Engineer: The target is the addiction module toxin RelE from Methanobrevibacter.

Target sequence: MKKYKIQIIRKYKNYLDDLKKSNLSLQNQLCDKIKEIQKNPYKSKFKTIKNTDGCRRARSGDYRIIYFVERETIFITKIDLRKNIYKSNSNVKNFNNNIT

Starting nanobody binder, numbered sequentially along the chain: EVQVVESGGGLVQPGGSLRLSCAASGFTFGDVDVNMGWYRQAPGNQHERVAIILSDGSTDYPDSVKGRFTISRDNAKNTGYLQMNSLKSEDTAVYYCAAKVIYDFPKTYWGQGTQVTVSS

Co-folded model of the target and the binder:
């Protein structure tokens, strides 16, 4: 009933666009999961992540999709393999200290 | 260190106007996606969001301030704004800026607050 807008941060929008050429099957798999999130971002299988500002995770095979909801917009903030999803990068140092 | 700092509060008569500023440091609006909001709290009340601007520029306001308050931002100055017109005594509160910086795991940064008093 409620319609959600999807916004994907530029890094992962570019990643998905590149997948159209390099791995269309994976691109379709991830995009199908994003459509499922769009239909109902609060499904119980989309678990909340402790010590994040309202983030949730969805599973797509070996991949994880991290997102949060603000107003009627779903912000997709990370797409990566399960083993990499919580690894630090230069702009999340404090998050890693709080998460691990 | 990411920081947001409010300014522009003060005493104003009913019907008057004020413009609040929220200066950001430690990140650049054009380099990262940011959702910004203005919140207020009067004594004895809970925090109320009075404006939000999303990273795509879309805005939203509660009915209590719609048509009187306008949120904006200037990427070149790394600053957000709240223009408050037609102020009423019930607008008296401490106003806070919040910036939600959208990293892989987003983080919200709050300012210290600025007092707005609407009184004769």
């Amino acid at each position: 009933m409620k319609k959600y807008k999807i916004q994907i941060i530029r890094k992962y929008k570019n990643y998905l666009d590149d997948l159209k050429k390099s791995n269309l099957s994976l691109q379709n798999q991830l995009c199908d999961k994003i459509k499922e999130i769009q239909k109902n971002p609060y499904k119980s299988k989309f678990k909340t992540i402790k010590n994040t500002d309202g983030c949730r995770r969805a599973r797509s095979g070996d991949y994880r999709i991290i997102y949060f909801v603000e107003r009627e917009t779903i912000f997709i903030t990370k797409i990566d393999l399960r083993k990499n999803i919580y690894k630090s990068n230069s702009n999340v140092k404090n998050f890693n200290n709080n998460i691990t | 260190e990411v920081q947001v700092v409010e300014s522009g509060g003060g005493l104003v008569q009913p019907g008057g106007s004020l413009r609040l500023s929220c200066a950001a440091s430690g990140f650049t609006f054009g380099d990262v996606d940011v959702n910004m909001g203005w919140y207020r709290q009067a004594p004895g009340n809970q925090h109320e969001r009075v404006a939000i601007i999303l990273s795509d520029g879309s805005t939203d306001y509660p009915d209590s301030v719609k048509g009187r308050f306008t949120i904006s931002r200037d990427n070149a100055k790394n600053t957000g704004y709240l223009q408050m017109n037609s102020l009423k005594s019930e607008d008296t509160a401490v106003y806070y800026c919040a910036a939600k910086v959208i990293y892989d795991f987003p983080k919200t940064y709050w300012g210290q607050g600025t007092q707005v008093t609407v009184s004769s």

Analyst: All structures here are models, and the effects on binding are computed from them without experimental testing.

Engineer: What happens with tryptophan in place of Asn35 and leucine in place of Ile102 in the binder? Asn35, in CDR1, rests against target Phe75, and Ile102, in CDR3, meets target Phe68 and Phe75.

Analyst: Predicted binding is weaker than for the starting design. The model cannot place this variant reliably, so its contacts are unknown. Tryptophan may be too bulky here, but either substitution could be responsible.

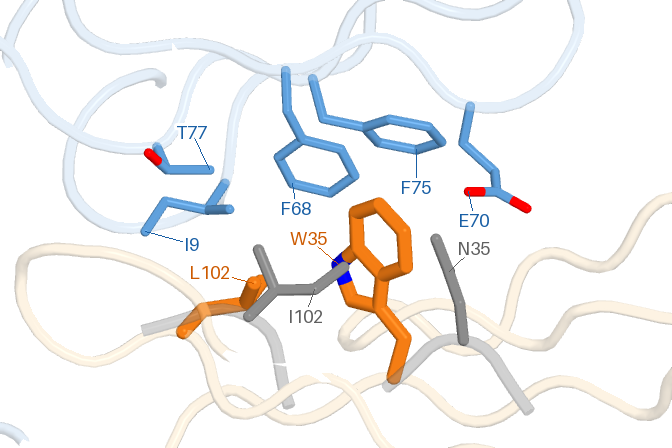
Tryptophan in place of Asn35 and leucine in place of Ile102 near target Phe68 and Phe75, with old side chains gray, new ones orange and target residues blue. Only one of the repeated predictions is pictured each time, with dashes for its possible hydrogen bonds; the text goes by what most predictions agree on, which may be fewer bonds.

Engineer: What about histidine in place of Asp56 in CDR2, with proline in place of Thr108 in CDR3? Asp56 forms a salt bridge with target Lys5 and a hydrogen bond with Gln7, while Thr108 hydrogen-bonds to target Asp53.

Analyst: That variant is far inferior by the score, and its binding position is uncertain. Losing a charge pair and constraining the loop could both contribute.

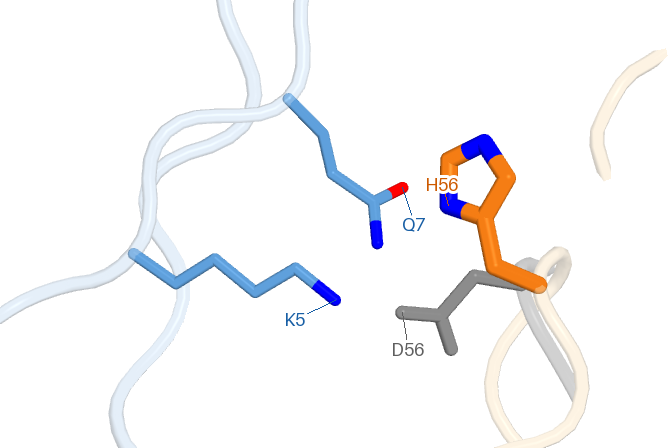
Histidine in place of Asp56, overlaid on the earlier pose beside target Lys5 and Gln7.

Engineer: How does valine in place of Tyr103 fare? That CDR3 tyrosine lies against target Asn91.

Analyst: It is predicted to stabilize the complex, giving the best design so far. Val103 only grazes target Ile9 and Thr77. However, binder Asp104 gains a salt bridge with target Lys11, and binder Phe105 trades target Phe95 for Ile85. The smaller residue may help by letting its neighbors settle.

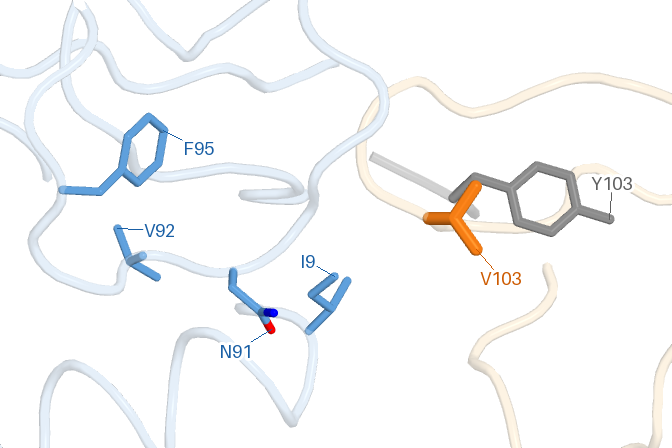
Valine in place of Tyr103, with target Ile9, Asn91 and Phe95.

Engineer: From there, what of leucine in place of Ile102 and proline in place of Val103? Ile102 touches target Ile9, Phe68 and Phe75, and Val103 has just those light contacts.

Analyst: This is expected to be a much weaker binder, and no dependable pose emerges. Proline may distort the loop, though its effect is not isolated.

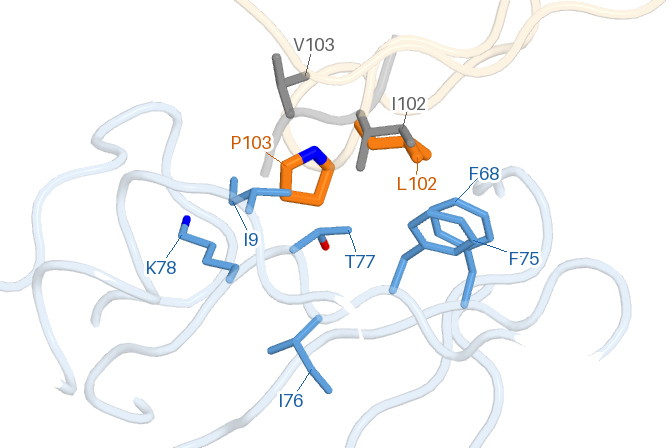
Leucine in place of Ile102 and proline in place of Val103, overlaid on the earlier pose near target Ile9, Phe68 and Phe75.

Engineer: Suppose leucine in place of Ile102, at that same patch, comes with phenylalanine in place of Tyr109, a CDR3 residue without lasting target contact?

Analyst: Predicted binding is much stronger, and both substitutions carry forward. Leu102 keeps the same three hydrophobic partners, and Phe109 brushes target Phe95. The pose shifts: binder Asp33 gains contacts with target Ile9 and Arg10, while binder Asp104 loses salt bridges with target Lys11 and Lys78. Neither substitution can take sole credit, but leucine is evidently tolerated, which casts suspicion on Trp35 and Pro103 earlier.

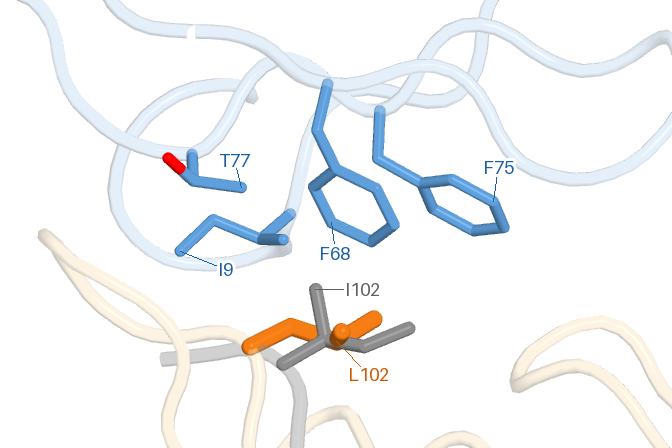
Leucine in place of Ile102 among target Ile9, Phe68 and Phe75.

Engineer: And alanine in place of both Pro106 and Thr108 in CDR3? The proline sits against target Phe68 and Thr77, and the threonine now hardly reaches target Asp53.

Analyst: The pair is predicted to destabilize the complex greatly. Ala106 retains only target Phe68, and Ala108 makes a backbone hydrogen bond to target Asp53. Binder CDR1 also loses hydrogen bonds to target Arg10. The proline ring may supply both packing and loop shape.

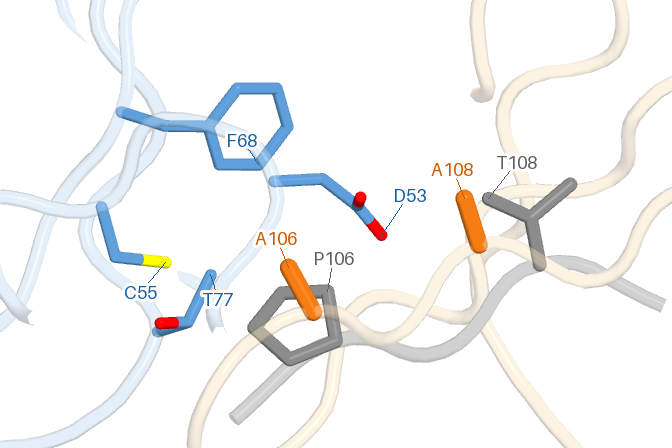
Alanine in place of Pro106 and Thr108, near target Asp53, Phe68 and Thr77.

Engineer: What comes of aspartate in place of Leu54 in CDR2 and isoleucine in place of Val101 in CDR3? Leu54 leans on target Phe75, and Val101 skims target Phe95.

Analyst: The variant is superior by the score and becomes the best design so far. Asp54 still touches target Phe75 and adds a salt bridge with Arg71, whereas Ile101 has no persistent partner. Target Glu70 pairs with binder Lys100 instead of Arg49, and binder Asp33 loses its salt bridge with target Arg10. Better charge matching around CDR2 is plausible, though the substitutions are not separated.

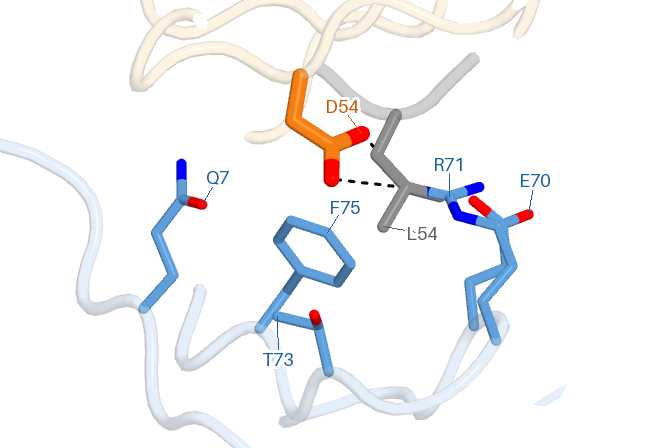
Aspartate in place of Leu54, with target Glu70, Arg71 and Phe75.

Engineer: With both kept, how about lysine in place of Ile52 and proline in place of Thr108? Ile52, in CDR2, contacts target Arg71, and Thr108 now touches nothing consistently.

Analyst: Predicted binding is far weaker, with no trustworthy pose. Lysine could repel the arginine, and proline could strain CDR3.

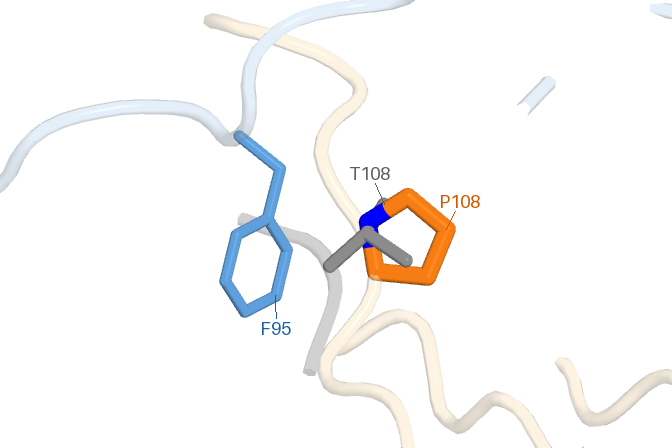
Proline in place of Thr108, overlaid on the earlier pose near target Phe95.

Engineer: Consider asparagine in place of Asp33 and phenylalanine in place of Asp56. Asp33, in CDR1, touches target Ile9 and hydrogen-bonds to the backbone of Arg10. Asp56 pairs with target Lys5 and touches Gln7.

Analyst: By the score, that is far inferior. Asn33 preserves both contacts. Phe56 lies against target Gln7 and Phe75 but gives up the salt bridge, and binder Asp54 and Lys100 lose theirs too. Added packing seems a poor exchange for this polar network.

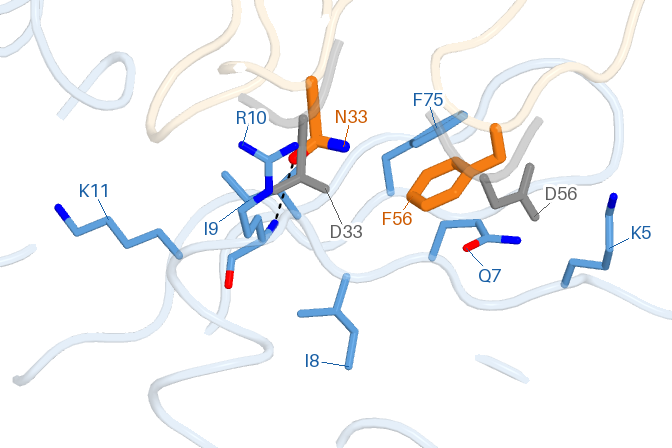
Asparagine in place of Asp33 and phenylalanine in place of Asp56, near target Lys5, Gln7, Ile9 and Arg10.

Engineer: What about leucine in place of Asp33, beside target Ile9 and Arg10, plus valine in place of Pro106, which contacts target Cys55, Phe68 and Thr77?

Analyst: A much weaker binder is expected. The pose is unresolved, but leucine's side chain cannot hydrogen-bond and valine lacks proline's ring, so either could hurt.

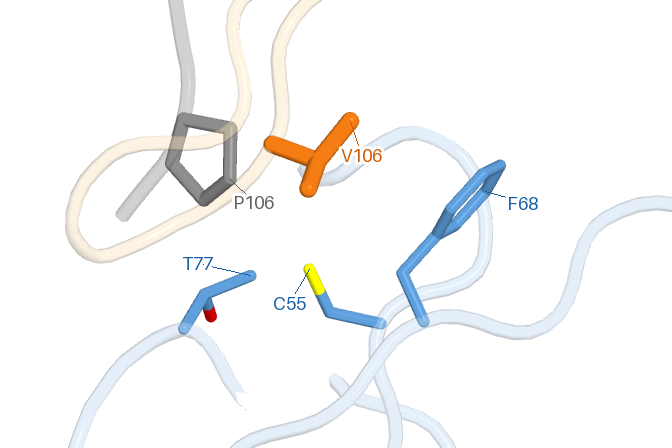
Valine in place of Pro106, with target Cys55, Phe68 and Thr77.

Engineer: And aspartate in place of Thr108 alone, where the threonine has no regular target partner?

Analyst: It is predicted to destabilize the complex severely. There is no reliable pose, and contacts do not explain the result. Repulsion from target Asp53 or an altered loop shape is conceivable.

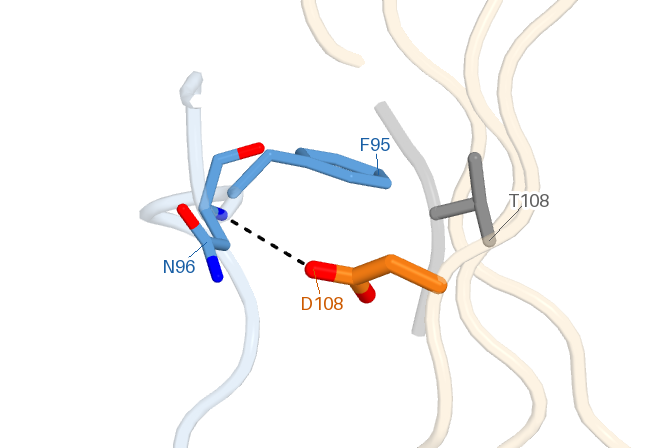
Aspartate in place of Thr108, near target Phe95 and Asn96.

Engineer: How does tyrosine in place of Phe105 do alongside valine in place of Pro106? Phe105 nestles against target Thr52, Ile66 and Tyr86, and Pro106 against target Cys55, Phe68 and Thr77.

Analyst: Predicted binding is much weaker. Val106 keeps the proline's partners, while Tyr105 exchanges target Tyr86 for Ile49. The hydroxyl may suit this largely nonpolar site poorly, or the loop may need proline's rigidity.

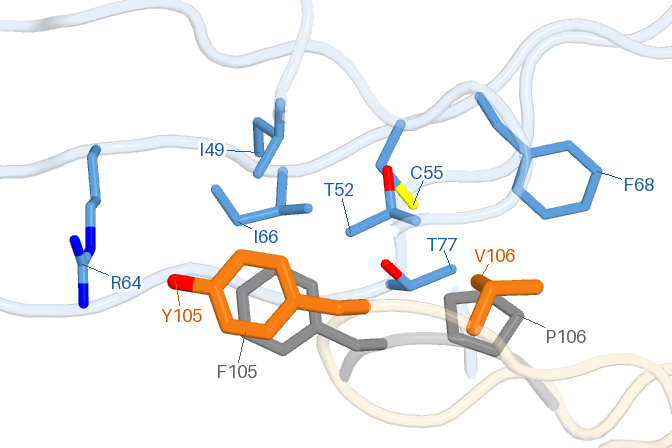
Tyrosine in place of Phe105 and valine in place of Pro106, among target Ile49, Thr52, Ile66 and Phe68.

Engineer: What if two starting residues return, leucine in place of Asp54 and tyrosine in place of Val103? Asp54 engages target Arg71 and Phe75, and Val103 now rests on target Ile9.

Analyst: The variant is far inferior by the score. Leu54 keeps target Phe75 but loses the salt bridge, and Tyr103 meets target Phe95 instead of Ile9. That agrees with the earlier gains, without showing which position matters more.

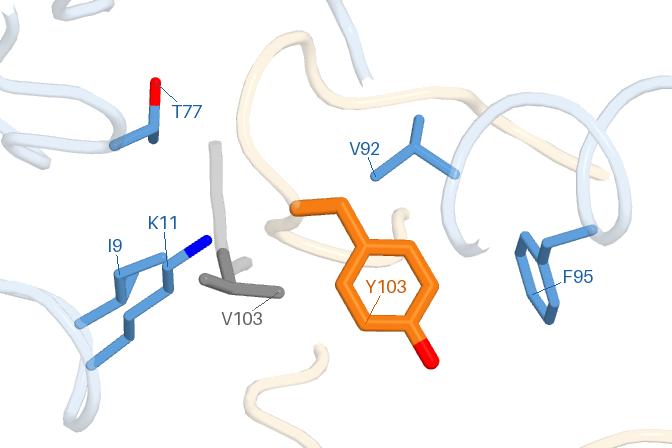
Tyrosine in place of Val103, with target Ile9 and Phe95.

Engineer: What does methionine in place of Asp33 do alone, given the aspartate's contact with target Ile9 and hydrogen bond to Arg10?

Analyst: It is expected to make a much weaker binder. Met33 touches both residues but loses the hydrogen bond, and binder Lys100 loses its salt bridge with target Glu70. This suggests that position 33 needs a short polar side chain.

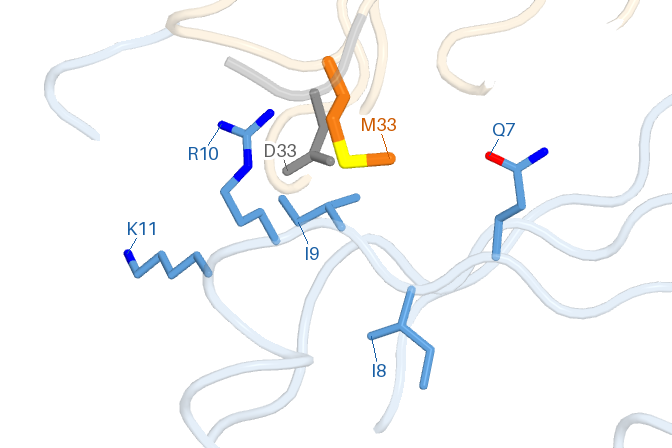
Methionine in place of Asp33 beside target Ile9 and Arg10.

Engineer: And valine in place of Leu102 with tryptophan in place of Phe109? Leu102 covers target Ile9, Phe68 and Phe75, while Phe109 now lacks sustained contact.

Analyst: Together they are predicted to destabilize the complex greatly, and the binder's placement is uncertain. Valine may underfill the hydrophobic patch, or tryptophan may crowd the loop's base.

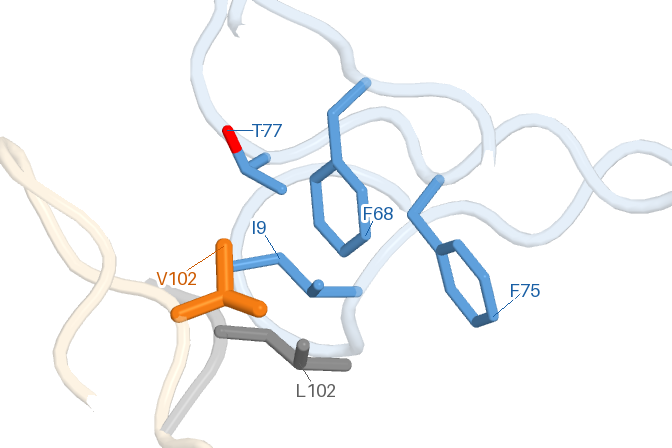
Valine in place of Leu102, overlaid on the earlier pose by target Ile9, Phe68 and Phe75.

Engineer: Take proline in place of Asp104 and arginine in place of Lys107, both in CDR3. Asp104 hydrogen-bonds to target Tyr12, touches Lys78 and bonds to Thr77 through its own backbone. Lys107 touches target Val92.

Analyst: Predicted binding is far weaker. The pose shifts, and Arg107 stays on target Val92, but Pro104 contacts only target Ser88. Proline has neither a backbone NH nor a carboxylate, so the lost hydrogen bonds are a likely contributor.

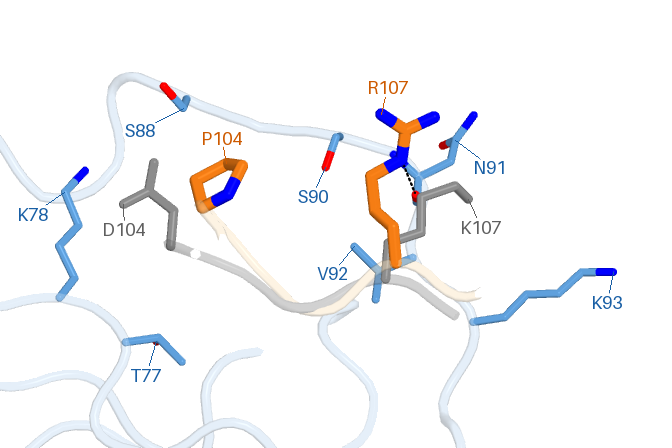
Proline in place of Asp104 and arginine in place of Lys107, near target Thr77, Ser88 and Val92.

Engineer: How about only leucine in place of Pro106, which faces target Cys55, Phe68 and Thr77?

Analyst: That is far inferior by the score and yields no credible pose. Together with the alanine and valine variants, it suggests that nonpolar character cannot replace proline's shape.

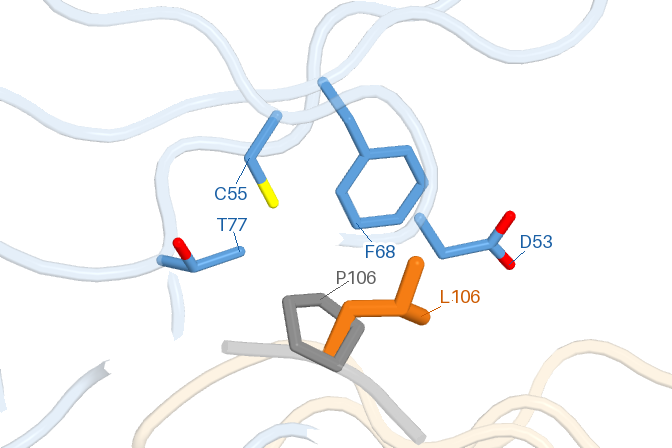
Leucine in place of Pro106, with target Cys55, Phe68 and Thr77.

Engineer: What about leucine in place of Asp60, a CDR2 residue lying against target Arg71?

Analyst: A weaker binder is expected. Leu60 still touches the arginine, but binder Asp104 loses hydrogen bonds to target Tyr12 and the Thr77 backbone. A negative charge near the arginine may help position the binder, though local contacts do not explain those distant changes.

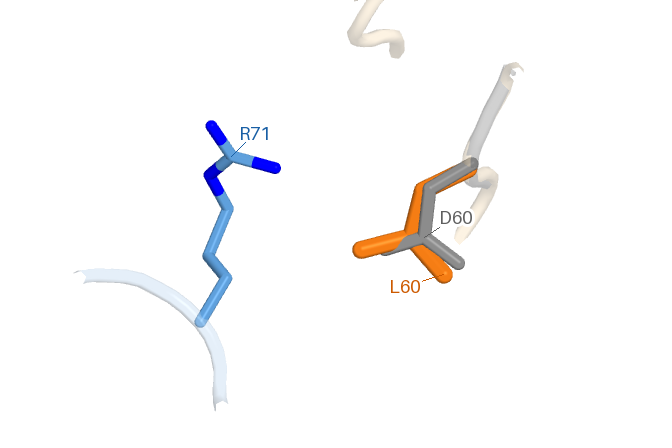
Leucine in place of Asp60 beside target Arg71, with the old binder overlaid on the new pose.

Engineer: Which design is best overall?

Analyst: It carries aspartate in place of Leu54, isoleucine in place of Val101, leucine in place of Ile102, valine in place of Tyr103 and phenylalanine in place of Tyr109. Its predicted binding is much stronger than the starting design's, and its interface is modeled with confidence.

Final sequence: EVQVVESGGGLVQPGGSLRLSCAASGFTFGDVDVNMGWYRQAPGNQHERVAIIDSDGSTDYPDSVKGRFTISRDNAKNTGYLQMNSLKSEDTAVYYCAAKILVDFPKTFWGQGTQVTVSS

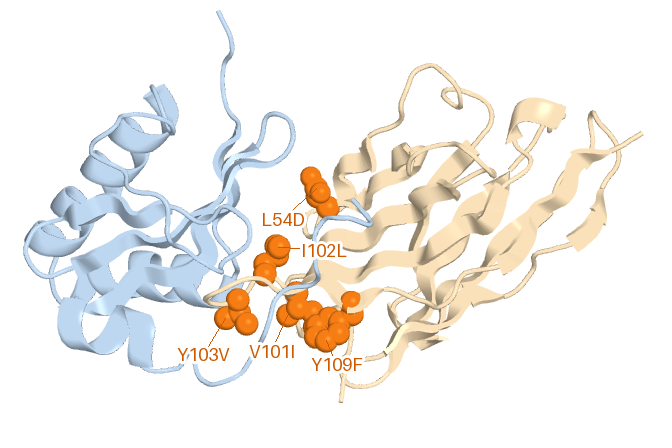
The whole final complex, with the target pale blue, the binder pale orange and side chains that differ from the start as orange spheres.

Engineer: What does this target want from a binder?

Analyst: The predictions favor a closely fitted, largely hydrophobic CDR3: Leu102 against target Ile9, Phe68 and Phe75, a compact Val103 beside it, Phe105 against target Thr52, Ile66 and Tyr86, and Pro106 against target Cys55, Phe68 and Thr77. Binder Asp104 anchors this loop by hydrogen bonds to target Tyr12 and Thr77.

Around that core, they favor short acidic side chains on the binder: Asp33 at the backbone of target Arg10, Asp56 at target Lys5, and Asp54 and Asp60 near target Arg71. Single substitutions argue against methionine at 33, leucine at 60 or 106, and aspartate at 108. Paired substitutions suggest, less firmly, avoiding new prolines in CDR3, bulk at 35 and positive charge at 52.